The target is a TetR-type helix-turn-helix domain-containing protein from Bacillales. Its binding site is a largely helical surface bordered by loops, which a 64-residue minibinder meets with two helices.

Target sequence: MKPDLRVVKTKRALHEALVELLKNHSLEQVTISALCRVANVNRGTFYLHYARVEDVFEEYFQEITADLAKSYEEPYRHVKLLNPRELEPSTIRIFHHVQTYVDFYRIVFSKNVPLAYYYMLFDEVRKLLLRDTAAHKQDEIDHELFCSYQANAIVGMIIHWAEHDFAATPDEMNEQLAHILRLDSGRRV

Starting binder: HELTPEQRSALRQIILAAEGMASLVRFLRRRSGGGPLSPEDERVLAKTASDNARVFAAVMKKLQ

The two are predicted to dock like this:
């Protein structure tokens, strides 16, 4: 079912304005008045969809994590590839998705939003890894434990990447992860 | 003699986990302003460290 384009444009304007305001303000400092002014959306329209500014951020968080999950199912949505068979779907999804939403990820790893969003993101990454449980399973390691370990490593890579202003490309990030997750000795002479 | 491919992979996994832990510590300390971590933040660090140690032990066992 396709949403109403007017509603989509209004929500996008509010999401973008909130991200902009959160660069310099904590979530609890953002007023509805300031958000509406930056978004060029009147307060009546805001109240048709939301009661609080926090509801806007929660909605945006859910949309971005849903896009992350969808990228897991459609690995090439964020990558313009001429030859997709050369890339592993799991290695493409996370870092290309993050690059699409760098401003959001900077905010999640800042003090401007509650720490709960870090925990929710970590849990989402862990769940995606668990869905792929039959692939590369380790017989002597609890599968849930290994996925938690990998989620910590991957989220840590994203935090590090954000600390360096996302300077590396997603392909460079994927290369580092792939080297760590695979045996590499015979692949290239 | 040089490391085997399995040993090299194991070391890279350990390094990635250590960098993940370091990144998490830096993130939590930035949020605290350099002060003491909350009990909840300390539990996250303890769990992450414990998970890393258990996986590290299992990886090292495979290298023997």
């Amino acid at each position: 079912m396709k949403p109403d384009l007017r509603v989509v444009k209004t929500k996008r304007a509010l999401h973008e304005a909130l991200v902009e305001l959160l660069k310099n303000h904590s979530l609890e400092q953002v007023t509805i008045s300031a958000l509406c002014r930056v978004a060029n959306v009147n307060r009546g329209t805001f109240y048709l969809h939301y009661a609080r500014v926090e509801d806007v951020f929660e909605e945006y968080f859910q949309e971005i994590t849903a896009d992350l999950a969808k990228s897991y199912e459609e690995p090439y949505r964020h990558v313009k590839l001429l030859n997709p068979r050369e890339l592993e779907p799991s290695t493409i999804r996370i870092f290309h998705h993050v690059q699409t939403y760098v401003d959001f990820y900077r905010i999640v790893f800042s003090k401007n939003v509650p720490l709960a969003y870090y925990y929710m993101l970590f849990d989402e990454v862990r769940k995606l890894l668990l869905r792929d449980t039959a692939a590369h399973k380790q017989d002597e390691i609890d599968h849930e434990l290994f996925c938690s370990y990998q989620a910590n490593a991957i989220v840590g890579m994203i935090i590090h990447w954000a600390e360096h202003d996302f300077a590396a490309t997603p392909d460079e990030m994927n290369e580092q992860l792939a080297h760590i997750l695979r045996l590499d000795s015979g692949r290239r002479v | 003699h040089e490391l085997t491919p399995e040993q090299r992979s194991a070391l890279r996994q350990i390094i990635l986990a250590a960098e993940g832990m370091a990144s998490l510590v830096r993130f939590l300390r930035r949020r605290s302003g350099g002060g003491p971590l909350s009990p909840e933040d300390e539990r996250v660090l303890a769990k992450t460290a414990s998970d890393n140690a258990r996986v590290f032990a299992a990886v090292m066992k495979k290298l023997q």

All structures and binding effects here come from computation, not measurement. Each step modifies the working design, the best so far, and only improvements carry forward. Residues numbered up to 64 below are the binder's; higher numbers are the target's.

## Step 1: Positions 9 and 56

Problem: Ser9 grazes Arg182, while Phe56 has no stable partner. What follows from changing both to Asp?

Solution: The modelled interface improves greatly, and both replacements are kept. Asp9 makes no lasting contact, but Asp56 rests against Tyr149 and hydrogen-bonds to it. Pairing a carboxylate with the tyrosine hydroxyl plausibly helps, although neither replacement is tested alone.

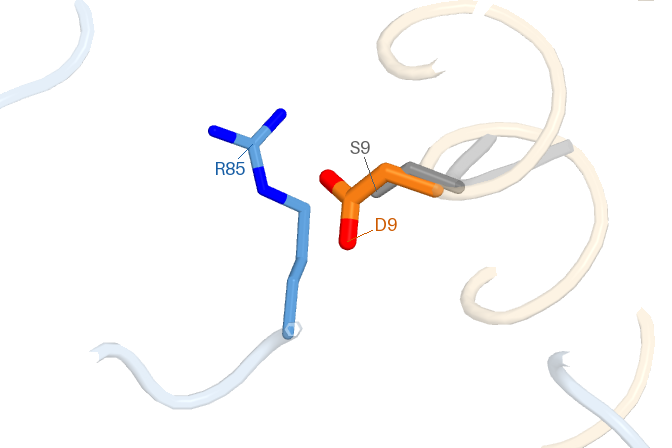
Ser9 to Asp, with the old side chain gray, the new orange and target Arg85 blue. Each close-up shows one of several predicted models, with close polar atoms joined by dashes; only those that persist from model to model count as bonds in the text.

## Step 2: Positions 23 and 59

Problem: Ser23 touches Gly156 and Ile159, hydrogen-bonding to the glycine backbone; Val59 scarcely reaches Ile141 and Phe146. How do Ser23 to Ala and Val59 to Leu fare?

Solution: This variant is predicted to bind more tightly and becomes the working design. Ala23 keeps the packing without the hydrogen bond. The longer Leu59 reaches Ile141 and Tyr149, possibly burying more nonpolar surface.

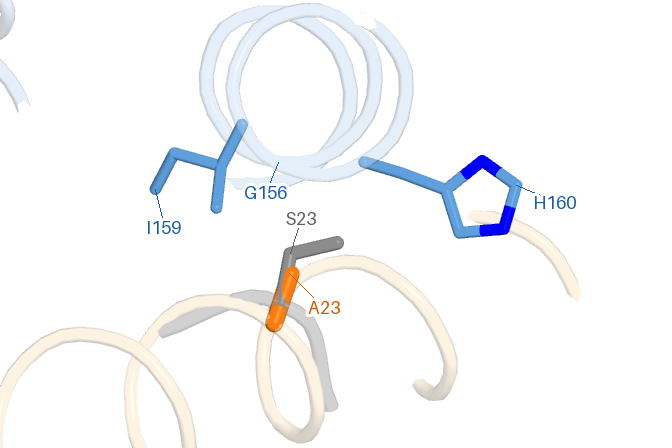
Ser23 to Ala beside target Gly156, Ile159 and His160.

## Step 3: Positions 23 and 59

Problem: Ala23 lies against Gly156 and Ile159, and Leu59 against Ile141 and Tyr149. What about Ala23 to Glu with Leu59 to Met?

Solution: The pair is predicted to impair binding. Glu23 hydrogen-bonds to His160 but approaches the like-charged Glu163, which loses its salt bridge to binder Arg26. Met59 trades Tyr149 for Phe146. Repulsion and altered packing may both contribute.

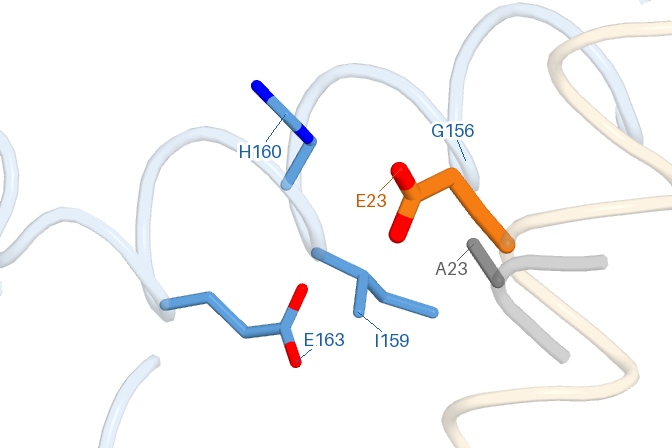
Ala23 to Glu among target Gly156, Ile159, His160 and Glu163.

## Step 4: Positions 17 and 54

Problem: Ala17 contacts Tyr149 from the first helix, and Arg54 contacts Leu145 from the second. What do Ala17 to Glu and Arg54 to Phe do?

Solution: The modelled interface deteriorates sharply. Both contacts persist, and Glu17 even hydrogen-bonds to Asn152. That bond may not repay the cost of partly burying a larger, charged group.

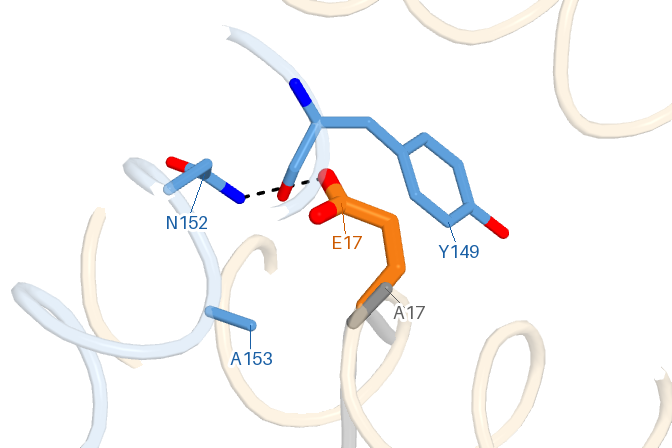
Ala17 to Glu with target Tyr149, Asn152 and Ala153.

## Step 5: Positions 9 and 28

Problem: Asp9 lacks a regular partner, while Leu28 leans on Leu115. Do Asp9 to Asn and Leu28 to Ile matter?

Solution: Predicted binding is essentially unchanged. Asn9 is equally unengaged, and Ile28 preserves the hydrophobic contact. The charge at position 9 seems dispensable.

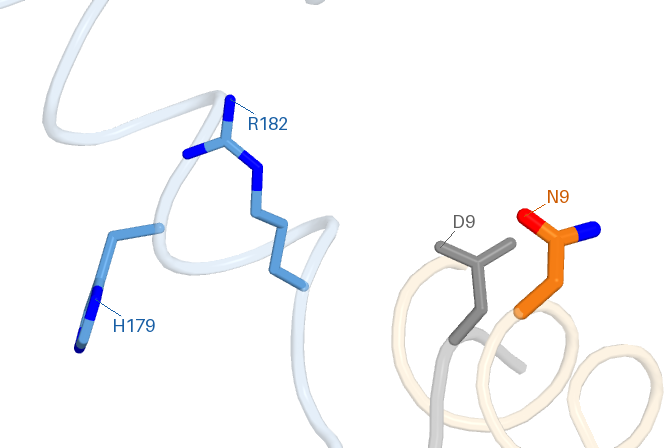
Asp9 to Asn with target His179 and Arg182.

## Step 6: Positions 17 and 52

Problem: Ala17 and Asn52 both touch Tyr149. How does the interface respond to Ala17 to Tyr and Asn52 to Glu?

Solution: The variant is predicted to bind much more weakly. Tyr17 contacts Tyr149, but Glu52 only brushes it and binder Asp56 loses its packing there. The added ring may crowd this cluster, and the new charge may also hurt.

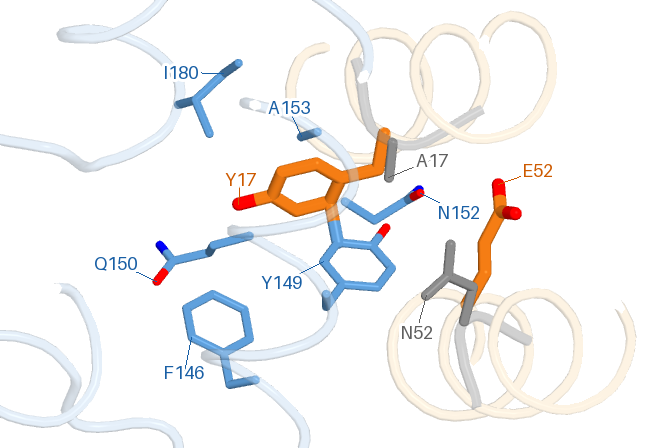
Ala17 to Tyr and Asn52 to Glu around target Phe146, Tyr149 and Asn152.

## Step 7: Position 41

Problem: Asp41, in the second helix, hydrogen-bonds to Tyr119. What comes of Asp41 to Glu?

Solution: Glu41 outperforms Asp in silico and joins the working design. It exchanges the hydrogen bond for packing against Leu115, probably helped by its extra methylene. Binder Glu40 also gains Leu115 and Thr48 meets Asn152, while Leu28 leaves Leu115 and Val44 leaves Tyr119, so the benefit may reflect wider repacking.

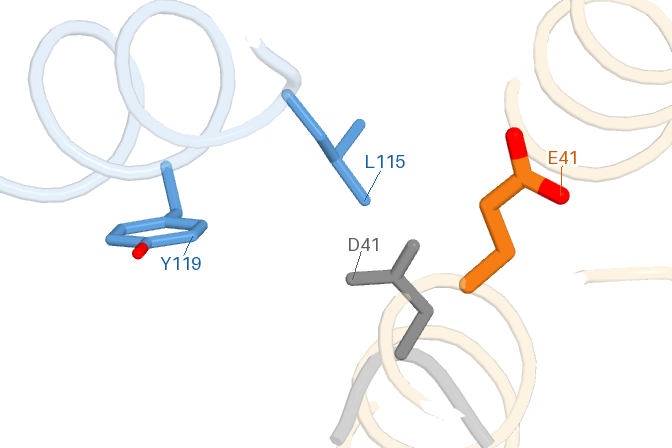
Asp41 to Glu beside target Leu115 and Tyr119.

## Step 8: Positions 31 and 51

Problem: Arg31 hydrogen-bonds to the backbones of Ser110 and Val113 and touches Lys111 and Leu115; Asp51 touches Leu145. What happens with Arg31 to Trp and Asp51 to Phe?

Solution: The combination is computed to be strongly unfavorable. Its pose is too uncertain to assign contacts. Tryptophan cannot reproduce arginine's several hydrogen bonds, a possible cause, though Phe51 may share responsibility.

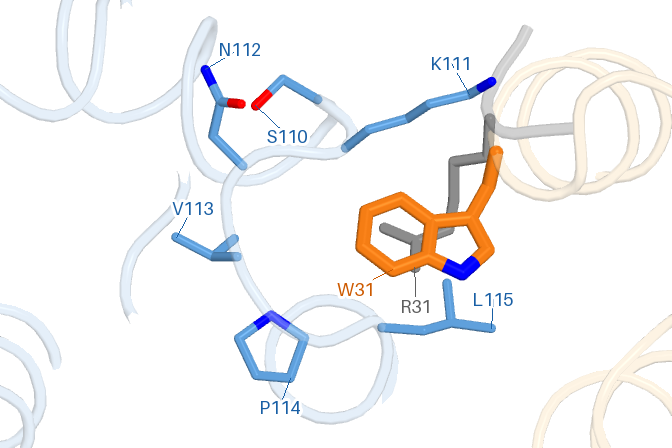
Arg31 to Trp with target residues Ser110 through Leu115.

## Step 9: Position 51

Problem: Asp51 sits against Leu145. Does Asp51 to Glu make a difference?

Solution: The variant performs comparably in silico. Glu51 retains the charge and the contact, suggesting that either length fits.

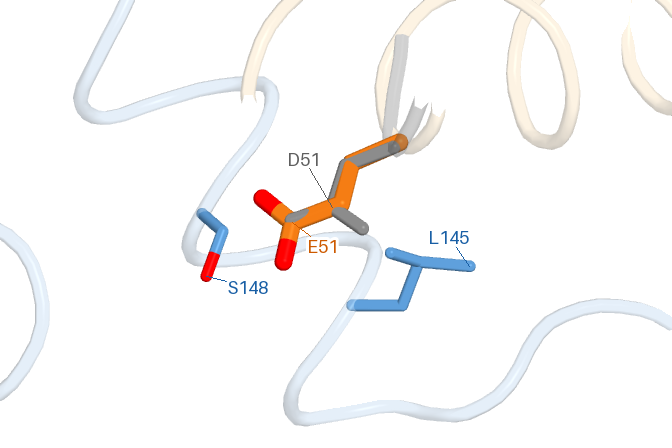
Asp51 to Glu near target Leu145 and Ser148.

## Step 10: Positions 31 and 56

Problem: Arg31 hydrogen-bonds to Ser110 and Val113 in a target loop, and Asp56 to Tyr149. How do Arg31 to Gln and Asp56 to Tyr fare?

Solution: Together they are predicted to impair binding severely. Gln31 bonds to the backbones of Ser110 and Lys111 but loses Val113 and Leu115. Tyr56 hardly touches Tyr149. Either glutamine's shorter reach or the missing carboxylate could explain the decline.

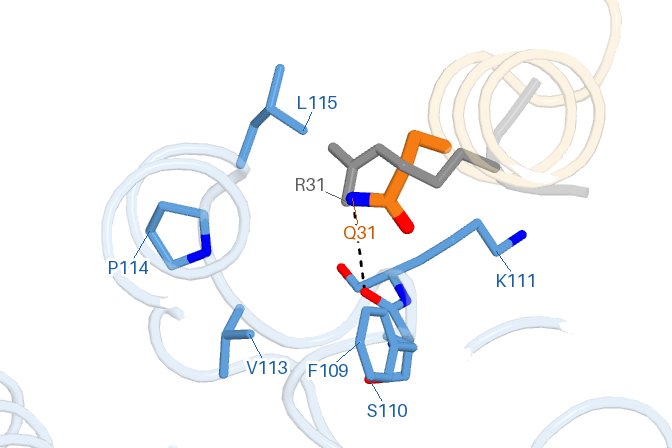
Arg31 to Gln with target Ser110, Lys111, Val113 and Leu115.

## Step 11: Positions 11 and 54

Problem: Leu11 contacts Leu183, and Arg54 contacts Leu145. What results from Leu11 to Arg and Arg54 to Tyr?

Solution: Predicted binding holds level. Arg11 loses Leu183, apparently a minor contact, while Tyr54 keeps Leu145. Tolerance of a ring here points toward Glu17 as the liability in step 4.

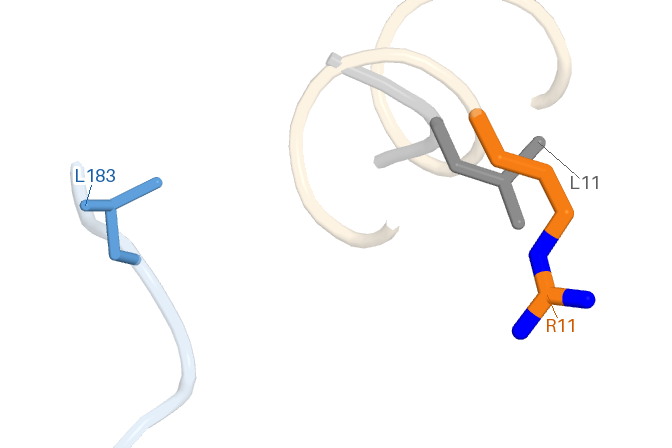
Leu11 to Arg with target Leu183.

## Step 12: Positions 12 and 14

Problem: Arg12 rests on Leu181, and Ile14 skims Tyr149. What about Arg12 to Tyr with Ile14 to Leu?

Solution: The pair is computed to be roughly neutral. Tyr12 meets His179 instead, perhaps an even trade, and Leu14 remains marginal.

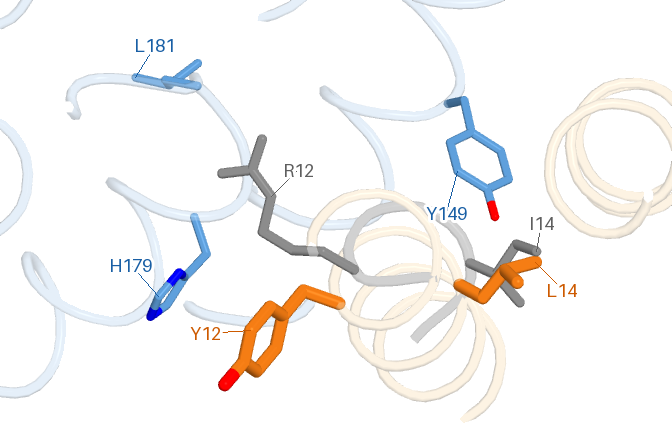
Arg12 to Tyr and Ile14 to Leu with target Tyr149, His179 and Leu181.

## Step 13: Position 54

Problem: Arg54 lies along Leu145. What does Arg54 to Gln do?

Solution: Expected affinity stays about the same. Gln54 also contacts Leu145, so this position appears not to need a positive charge.

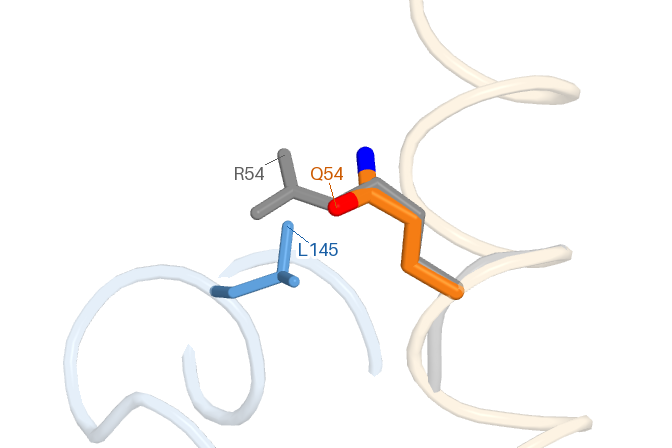
Arg54 to Gln beside target Leu145.

## Step 14: Position 58

Problem: Ala58 touches Ile141 from late in the second helix. How does Ala58 to Pro fare?

Solution: It roughly matches the working design in silico. Pro58 maintains the contact. Proline usually disrupts helices, but may cost less near the chain's end.

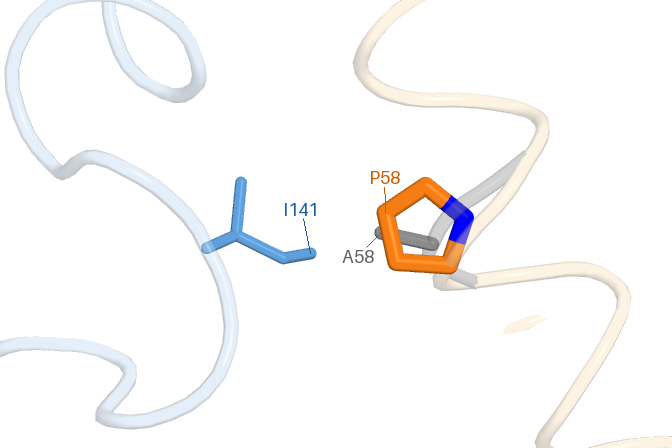
Ala58 to Pro beside target Ile141.

## Step 15: Position 27

Problem: Phe27 nestles among Phe109, Leu115, Tyr118 and Ile159. What follows from Phe27 to Met?

Solution: Predicted binding barely shifts. Met27 keeps all these partners except Leu115, suggesting that a flexible hydrophobic chain can stand in for the ring.

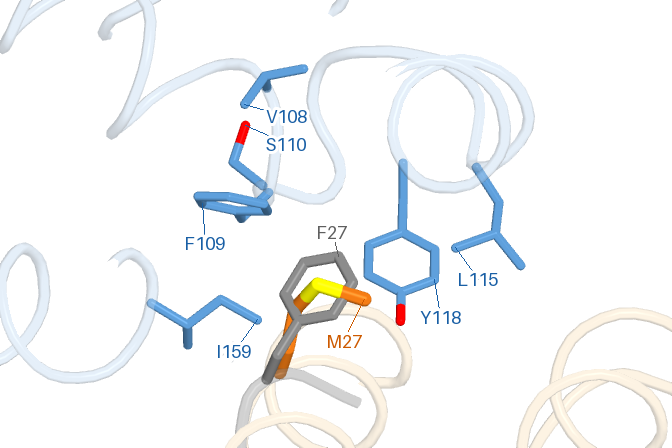
Phe27 to Met among target Phe109, Leu115, Tyr118 and Ile159.

## Step 16: Positions 3 and 55

Problem: Leu3, in a loop, grazes Leu183; Val55 contacts Ile141, Leu145, Phe146 and Tyr149. Do Leu3 to Lys and Val55 to Ile matter?

Solution: Modelled binding is little changed. Lys3 has no lasting partner, and both Ile55 and Leu59 lose Ile141. Ile55 retains the other three contacts, which seem sufficient.

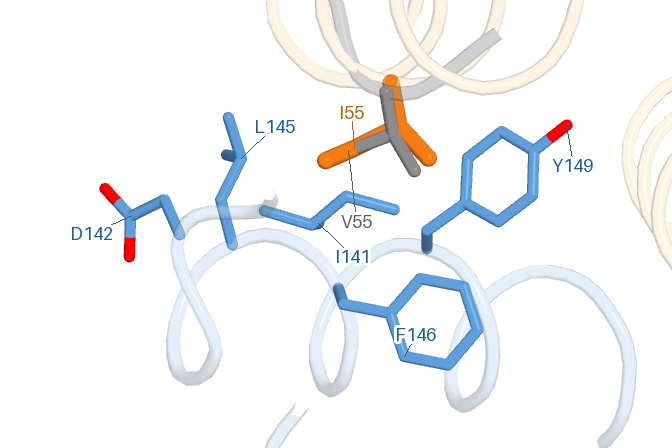
Val55 to Ile among target Ile141, Leu145, Phe146 and Tyr149.

## Step 17: Positions 20 and 27

Problem: Gly20 lightly touches Asn152, Ala153 and Gly156, while Phe27 occupies its hydrophobic patch. What do Gly20 to Ala and Phe27 to Met do?

Solution: The computed effect is negligible. Met27 sits as before, and Ala20 meets Ala153 and Gly156. There seems to be room for a methyl group, but little reward.

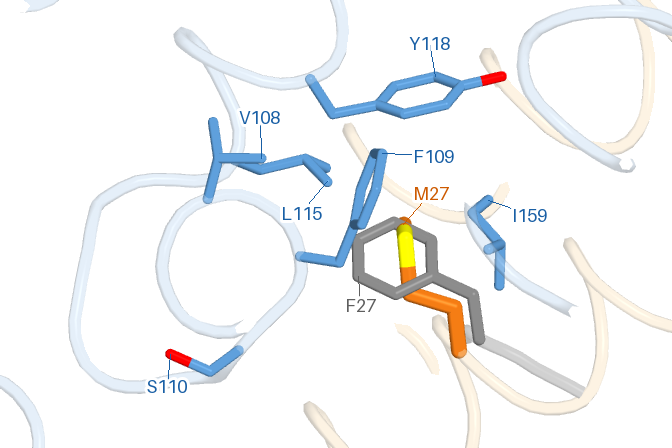
Phe27 to Met with target Phe109, Leu115, Tyr118 and Ile159.

## Step 18: Positions 23 and 27

Problem: Ala23 touches Gly156 and shares Ile159 with Phe27. What comes of Ala23 to Ser with Phe27 to Met?

Solution: The variant is predicted to bind about as tightly. Ser23 regains its hydrogen bond to Gly156, and Met27 again misses Leu115. Since Met27 alone is neutral, Ser and Ala look interchangeable, implying that Leu59 probably supplies the gain in step 2.

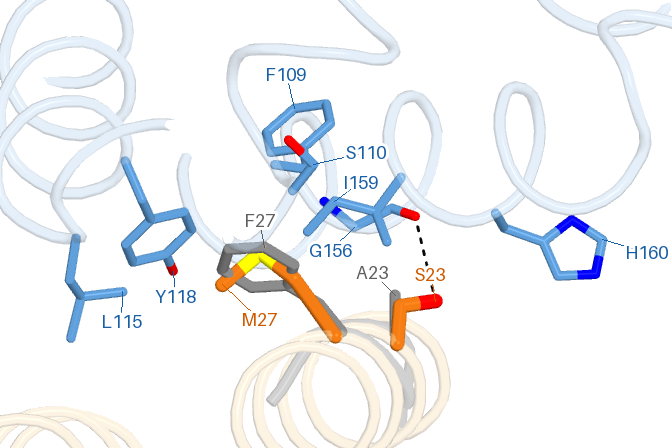
Ala23 to Ser and Phe27 to Met with target Phe109, Tyr118, Gly156 and Ile159.

## What the predictions favor

The best design overall is that of step 7, carrying Ser9 to Asp, Ser23 to Ala, Asp41 to Glu, Phe56 to Asp and Val59 to Leu. It is predicted to bind far more tightly than the start, with a confidently modelled interface.

Final binder: HELTPEQRDALRQIILAAEGMAALVRFLRRRSGGGPLSPEEERVLAKTASDNARVDAALMKKLQ

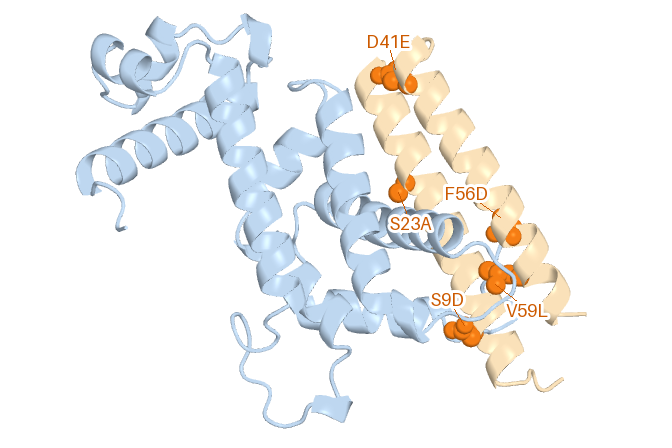
The final complex, with the target pale blue, the binder pale orange and side chains differing from the start as orange spheres.

Around target Tyr149, the predictions favor a small Ala17, a hydrogen-bonding Asp56 and aliphatic side chains at 55 and 59, particularly Leu59. Along target Ala153 to Ile159, they favor small residues at 20 and 23, followed by Phe or Met at 27. Near target Leu115, they prefer Glu to Asp at 41 and retain Arg31 to hydrogen-bond with the loop backbone. Binder Arg26 and Arg30, never varied, complement target Glu163.

Positions 9, 11, 12 and 54 appear permissive. The predictions discourage bulk or charge at 17, an acid at 23, and giving up Arg31 or Asp56, though each of these warnings rests on paired replacements.